# Mutating a minibinder against a Bacteroidales cyclic nucleotide-binding domain-containing protein

The target is a cyclic nucleotide-binding domain-containing protein from Bacteroidales.

Target sequence: METFEECLCRRSGLTMEEVEALKAHMTRLEIQKGETLVRKGGRNTNIYIIVKGIWRASYINTDGNDITLWFASKGDLLFSSWCFVGNVPSMITLESMSDSVVYGISREAAEEFFMSSVEAARIGRRLYEKEIFEVERWLLGSGAPKARDRYETLLAEKAELLQHVPLKYIASYLFITPQSLSRIRAELARGEGKRHSV

Starting binder sequence: SDDDDKEERLEWSKGLLEKLEEVKRRLLAFLYMLAKSNPALAKKVAKLIAKLLKEIIKIMAPEVREEAKKLRKDFKDSFNKIIEELNK

Co-folded model of the target and the binder:
Amino acid sequence: METFEECLCRRSGLTMEEVEALKAHMTRLEIQKGETLVRKGGRNTNIYIIVKGIWRASYINTDGNDITLWFASKGDLLFSSWCFVGNVPSMITLESMSDSVVYGISREAAEEFFMSSVEAARIGRRLYEKEIFEVERWLLGSGAPKARDRYETLLAEKAELLQHVPLKYIASYLFITPQSLSRIRAELARGEGKRHSV
Amino acid sequence: SDDDDKEERLEWSKGLLEKLEEVKRRLLAFLYMLAKSNPALAKKVAKLIAKLLKEIIKIMAPEVREEAKKLRKDFKDSFNKIIEELNK
Repeated sequence: METFEECLCRRSGLTMEEVEALKAHMTRLEIQKGETLVRKGGRNTNIYIIVKGIWRASYINTDGNDITLWFASKGDLLFSSWCFVGNVPSMITLESMSDSVVYGISREAAEEFFMSSVEAARIGRRLYEKEIFEVERWLLGSGAPKARDRYETLLAEKAELLQHVPLKYIASYLFITPQSLSRIRAELARGEGKRHSV
Repeated sequence: SDDDDKEERLEWSKGLLEKLEEVKRRLLAFLYMLAKSNPALAKKVAKLIAKLLKEIIKIMAPEVREEAKKLRKDFKDSFNKIIEELNK
């Protein structure tokens, strides 16, 4: 419904002209479901913006469990902070949960572009400000102690995940079991029906 | 619902603590890039994030609070180092 360009304008405060300038410095990639931009132990210092598709960031903890760190979708940035900031192999895997389109750019090329003019610098600042803001929202949602509240926040912000992401990964993201998630979903469906049926 | 709140809170707290290292690294990455062009804003944002973390830690299970406080301190120290390096 909303285009990628409209999404960036709305979320980042960029003008359409600024979005087109950013796109002109990036490479468009089509990625199939199940492919990765980086695996644990791999190296990829590029940063990407999602045009369409659902992505999962994950890692294996010390107990050997697959932990979902965050999801990403249209308009979100994708990168491994280990590679991008630390210049070391990634501790996380970035995996596509659906057929996807992304724009990519190297760290160095992005810095060159953002330093090339005052207008380009504004584009970079807006994008990074948006990402910080979204991490803040993630902290607020993840800080809710009740699993039902965490799930409702996810629904309000990224409902499309339910169409593409297995419930086990959603449950992992919420710090609950798949059985608990199924119970919460059933309870919400009954409660919403009651409120609507007045 | 009176029931298992302590156990649920502990599980939530452990899960959140496991994820906070990646969150810290992502925040520091974005704050570094922001600080290169707008250090005053980056400082204000880092302070707000540290305050948010402090409030979240208050409601985490006691068993994990010391590790969470250490992580918050490491975030603040790492950001201060970023600002020092950029001022050189």

All structures here are computer models, and every effect on binding is predicted from them rather than measured.

## L34->M

L34->M, in the binder's first helix, is computed to be neutral against the starting design, which remains the baseline. Leucine rests against target E129, whereas methionine only grazes target I132. Elsewhere, binder W12 loses touch with target A144, and binder M33 with target F84. The more flexible hydrophobic side chain seems to offer no advantage here.

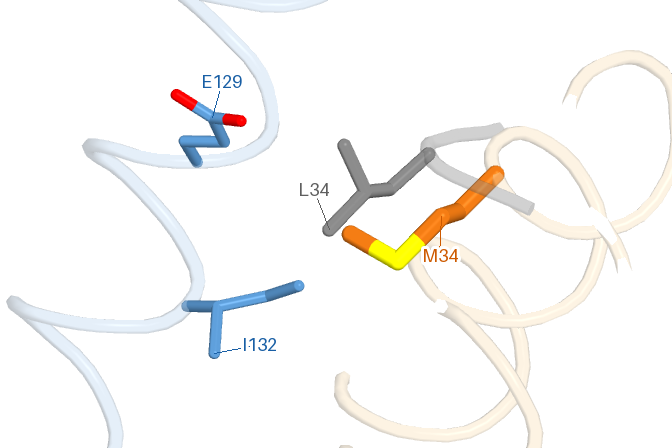
L34->M beside target E129 and I132, with the old side chain in gray, the new one in orange and target residues in blue. Here and below, any dashes link polar atoms that lie close in one sampled model; the text goes by what most predictions agree on, which may be fewer bonds.

## M33->Y

One residue earlier, M33->Y makes no appreciable predicted difference and is not kept. Methionine and tyrosine both lie against target F84 and Y128. An aromatic ring is a reasonable partner for these aromatic residues, but methionine apparently covers them just as well.

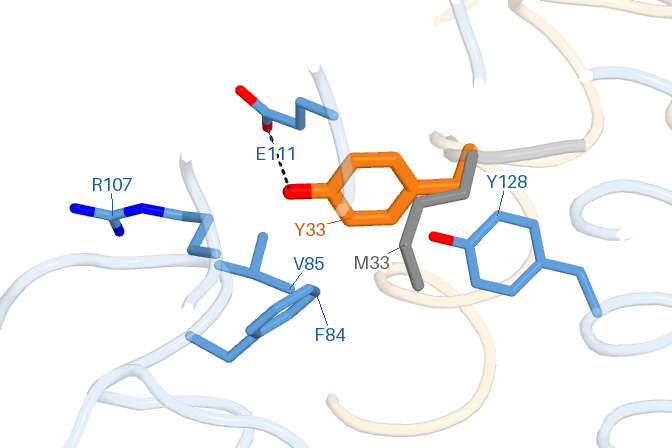
M33->Y with target F84, V85, R107, E111 and Y128.

## F30->N

F30->N, also in helix 1, is computed to be unfavorable, so phenylalanine stays. In the baseline its ring sits among target L77, F79, Y128, E131 and I132, a mostly hydrophobic patch. The mutant cannot be placed reliably, so its contacts are unknown. A likely explanation is that a small polar amide covers this surface poorly and is costly to remove from water.

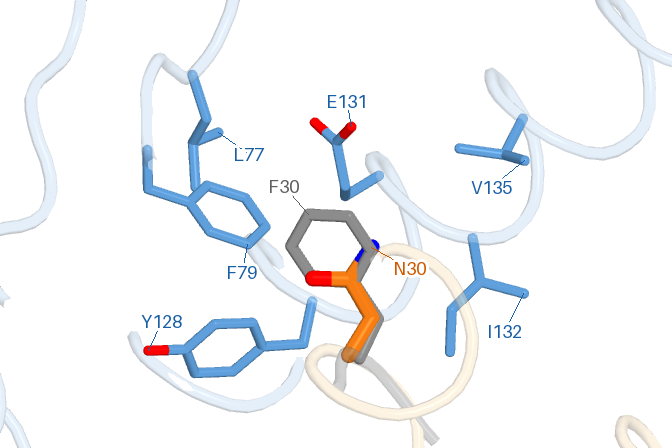
F30->N with target L77, F79, Y128, E131, I132 and V135.

## L41->R

In the binder's second helix, L41->R gives a predicted gain and becomes the baseline. Leucine merely leans on target E129, offering nothing to its carboxylate, while arginine forms a salt bridge with it. Giving that acid a polar partner probably accounts for the improvement, which comes even though binder W12 loses its contact with target A144.

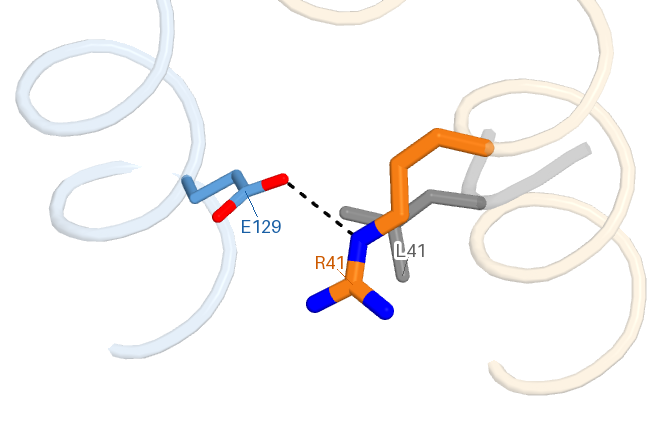
L41->R next to target E129.

## W12->V

W12->V, early in helix 1, brings a predicted loss and is dropped. Tryptophan hydrogen-bonds to the backbone of target S142 and spreads across S142, G143, P145, R150 and F175. Valine reaches only R150 and has no side-chain donor for the hydrogen bond.

Binder I59 picks up target G143, but binder D5 loses its salt bridge to target K146 and binder L16 comes away from target W138. The broad indole ring appears to anchor this end of the helix.

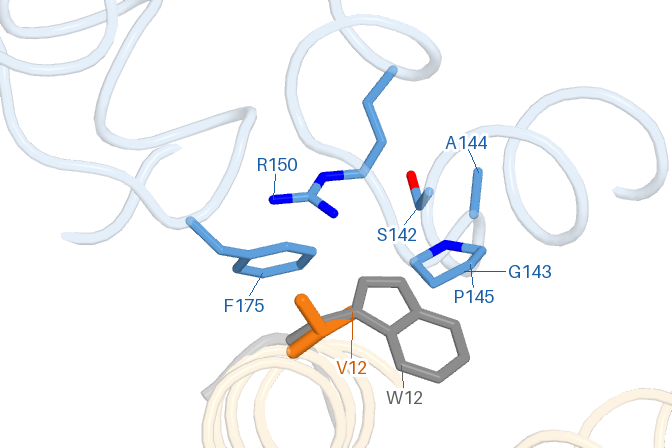
W12->V with target S142, G143, A144, P145, R150 and F175.

## G15->M/R41->H

The double mutant G15->M/R41->H is computed to be level with the baseline, and neither mutation is carried forward. In helix 1, methionine settles against target F175, which glycine hardly reaches. In helix 2, histidine replaces the salt bridge to target E129 with a hydrogen bond. Binder L34 also gains contact with target Y128. The mutations could each be neutral or could offset one another, and this mutant cannot distinguish the two cases.

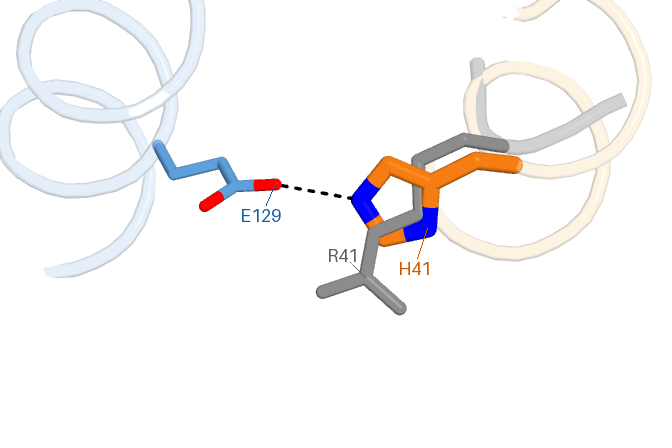
R41->H, one mutation of the pair, beside target E129.

## D5->E

Predicted binding is essentially unchanged by D5->E, near the binder's N-terminus, so aspartate stays. Aspartate forms a salt bridge with target K146, while the longer glutamate finds no consistent partner. Binder A29 also loses contact with target F84. The bridge seems to contribute little, as is common for charge pairs at the edge of an interface, where water competes for them.

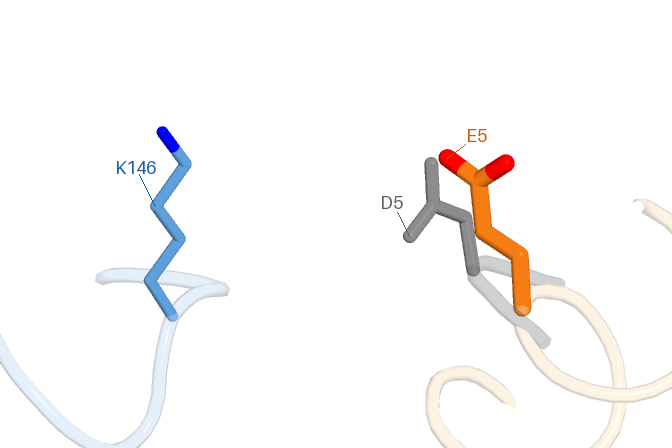
D5->E with target K146.

## I56->V

I56->V in helix 2 comes out neutral in the prediction and is not adopted. Isoleucine sits against target L139, and valine, one carbon smaller, only brushes it. Close packing at this particular spot does not look essential, at least when the replacement is still hydrophobic.

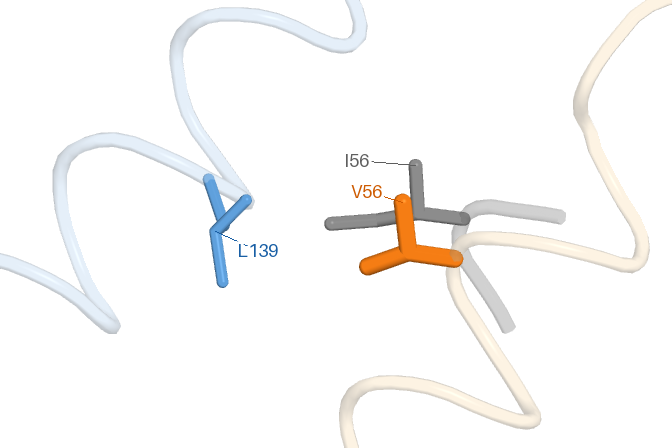
I56->V beside target L139.

## R41->Y

With R41->Y there is neither a predicted gain nor a loss, and the baseline keeps arginine. Tyrosine lies along target E129 and hydrogen-bonds to it in place of the salt bridge. Taken with the leucine and histidine variants, this suggests that binder position 41 benefits from a polar interaction with E129 but does not need a full positive charge.

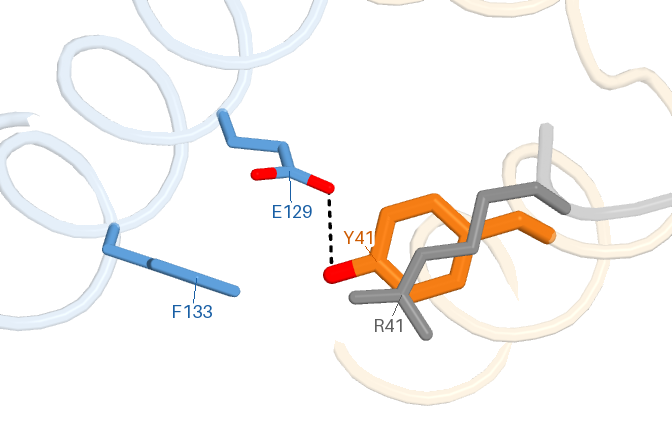
R41->Y with target E129 and F133.

## R25->Q

R25->Q, midway along helix 1, has little computed effect and is set aside. Both side chains rest on target W82, so glutamine seems an adequate substitute against that ring. The mutant also gives up the salt bridge from binder D5 to target K146, the contact of binder W12 with target R150, and the hydrogen bond from binder E22 to target S81, all without an evident net cost.

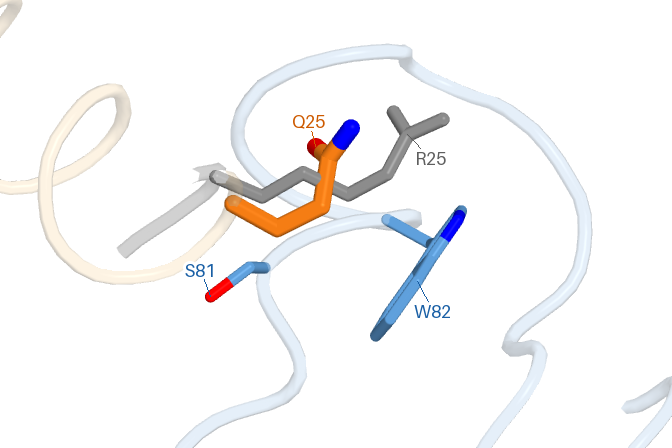
R25->Q beside target S81 and W82.

## E22->I

E22->I in helix 1 produces a large predicted gain and joins R41 in the baseline. Glutamate hydrogen-bonds to target S81 and W82 while lying against the hydrophobic L69 and I92. Isoleucine gives up those hydrogen bonds and nestles among target Y59, L69 and W82. The likely lesson is that this site prefers a nonpolar side chain, because hydrogen bonds may not repay the cost of stripping water from a carboxylate.

Other contacts shift along the helix. Binder W12 trades packing against target S142 for A144, and binder L16 and K19 gain target F175 and I67, respectively. Meanwhile, binder R26 and A29 lose target F79 and F84.

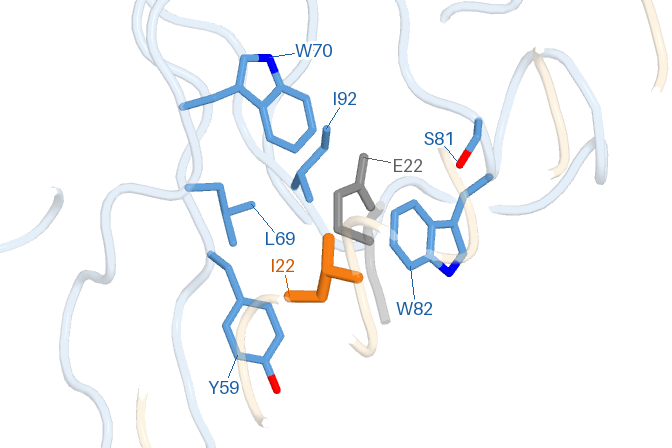
E22->I with target Y59, L69, W70, S81, W82 and I92.

## L16->Q

L16->Q is computed to be strongly unfavorable, so this helix 1 leucine is retained. It fits against the aromatic rings of target W138 and F175, and glutamine exchanges that packing for a hydrogen bond to target S142.

Binder K19 also loses its contact with target I67 and its hydrogen bond to the S172 backbone, and binder W12 loses target A144. New contacts from binder L20, R26 and A29 do not make up the difference. As at position 22, nonpolar packing seems to be worth more here than a hydrogen bond.

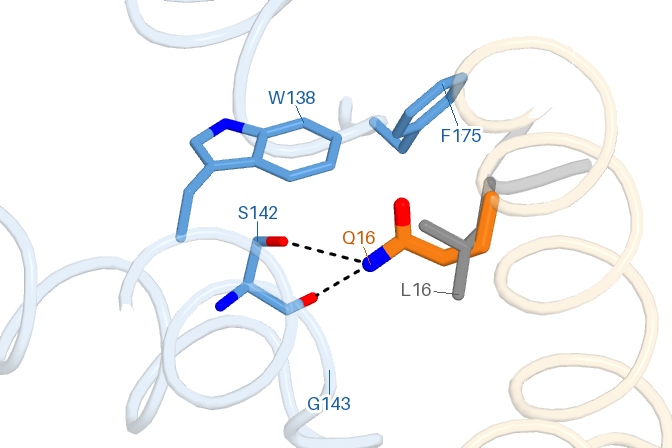
L16->Q with target W138, S142, G143 and F175.

## F30->L/L48->K

Together, F30->L/L48->K are computed to be favorable, and both enter the baseline. In helix 1, leucine keeps phenylalanine's contacts with target F79, E131 and I132 but not Y128. In helix 2, L48 has no consistent target partner, whereas lysine lies against target E136 and forms a salt bridge with it.

Among other shifts, binder E18 moves its hydrogen bond from target N61 to Y59, binder K19 moves from target I67 to Y59, and binder R26 regains target F79. The new salt bridge is a plausible contributor, but neither mutation is tested alone, so the credit belongs to the pair. Position 30 can evidently do without an aromatic ring in this setting, perhaps because leucine, unlike asparagine, keeps it hydrophobic.

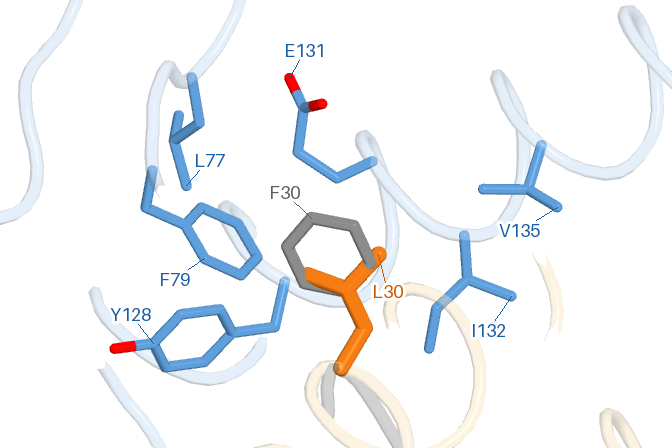
F30->L, one mutation of the pair, with target L77, F79, Y128, E131, I132 and V135.

## L27->N/I56->H

A large predicted loss follows from L27->N/I56->H, and both mutations are discarded. In helix 1, leucine touches target V135. Asparagine still does, and it also contacts target I132 and hydrogen-bonds to its backbone. In helix 2, isoleucine lies on target L139 and G143, while histidine keeps only L139 and adds a hydrogen bond to that residue's backbone.

Binder I22, A29 and M33 gain contacts, but binder K48 loses target E136, salt bridge included, and binder K19 loses target Y59. Placing polar groups against hydrophobic surface is a plausible cause of the decline, as is the broken bridge. The effect cannot be assigned to either mutation alone.

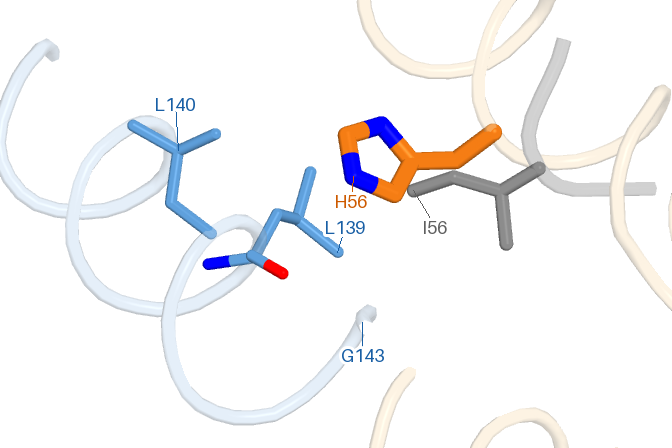
I56->H, one mutation of the pair, with target L139, L140 and G143.

## S37->T

At the end of helix 1, S37->T leaves predicted binding about where it is, and serine stays. Serine sits against target R125, while threonine makes only glancing contact despite its extra methyl group. This contact probably carries little weight.

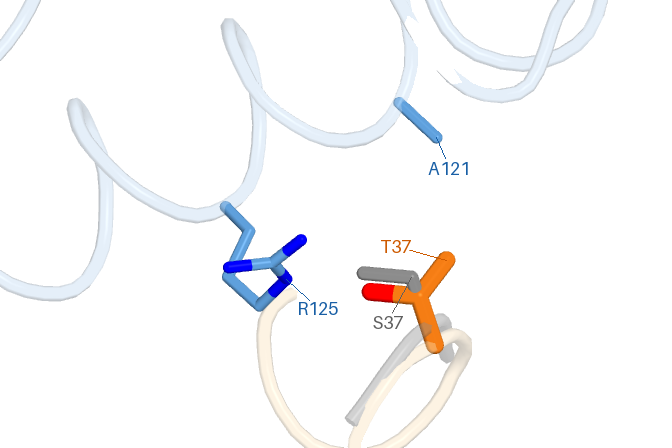
S37->T beside target A121 and R125.

## V45->L

V45->L in helix 2 is computed to be neutral, leaving the baseline unchanged. Valine touches target I132, and the longer leucine reaches F133 as well. Extra hydrophobic contact often helps, and the contacts alone do not explain why it brings no benefit here.

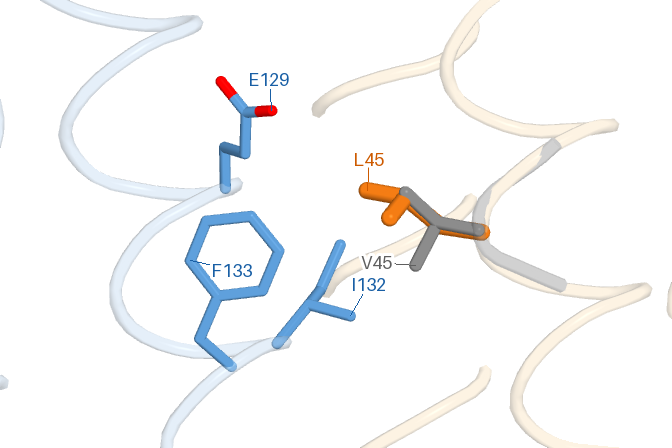
V45->L with target E129, I132 and F133.

## I22->M

The prediction for I22->M is roughly a tie, so isoleucine is kept. Methionine preserves the contacts with target Y59, L69 and W82 and extends to target M91, while binder I49 gains contact with target E136. That two differently shaped side chains fare alike supports the idea that nonpolar character matters more than exact shape at this site.

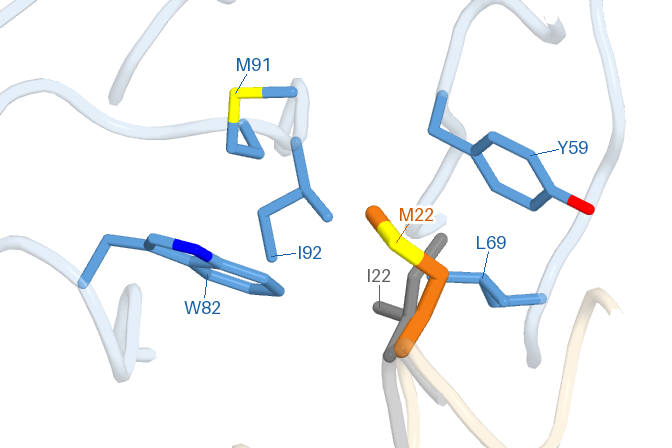
I22->M with target Y59, L69, W82, M91 and I92.

## N38->Q

N38->Q, in the loop between the binder's first two helices, yields no clear predicted change and is not taken up. Both amide side chains lie against target R125, although binder L34 loses its own contact with that arginine in the mutant. The added length finds no new partner.

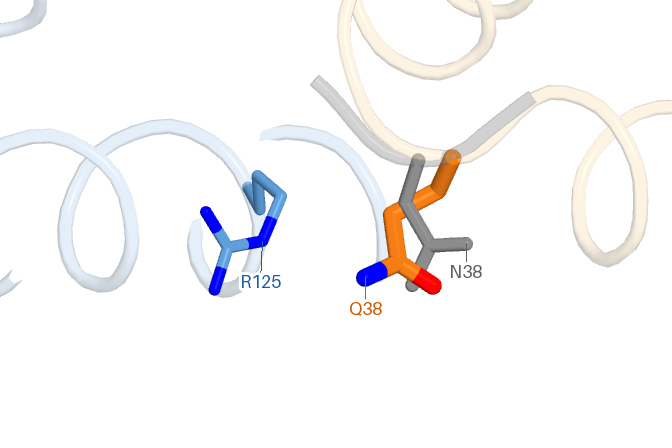
N38->Q next to target R125.

## E22->I/F30->L/L41->R/L48->K

The best design overall carries E22->I/F30->L/L41->R/L48->K. It shows a large predicted gain over the starting binder, and its interface is modelled with confidence.

Final binder sequence: SDDDDKEERLEWSKGLLEKLEIVKRRLLALLYMLAKSNPARAKKVAKKIAKLLKEIIKIMAPEVREEAKKLRKDFKDSFNKIIEELNK

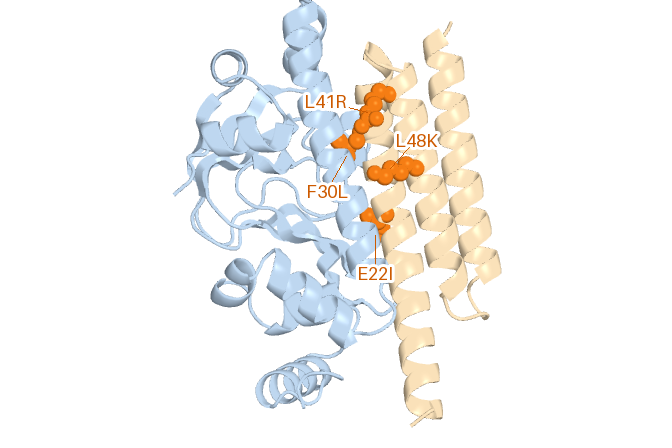
The whole final complex, with the target in pale blue, the binder in pale orange and the side chains that differ from the start as orange spheres.

## What this target wants from a binder

The predictions favor a helix with a largely hydrophobic face. At one end, they favor a large ring at binder position 12, where tryptophan covers target G143 to P145, R150 and F175 and hydrogen-bonds to the S142 backbone. Next comes leucine at 16, against target W138 and F175, then isoleucine or methionine at 22, among target Y59, L69 and W82. Binder position 30 suits leucine or phenylalanine against target F79 and I132. Keeping binder 27 and 56 nonpolar is also favored, though their polar replacements are only assessed together.

On helix 2, the predictions favor partners for the target's acidic residues. Arginine or a hydrogen-bonding residue such as tyrosine at binder 41 pairs with target E129. Lysine at binder 48 pairs with target E136, with a benefit computed only alongside F30->L.

The main things to avoid are shrinking binder W12 and putting polar or charged side chains at the hydrophobic positions, even where they form hydrogen bonds. The substitutions tried at binder 5, 25, 33, 34, 37, 38 and 45 make little difference to predicted binding.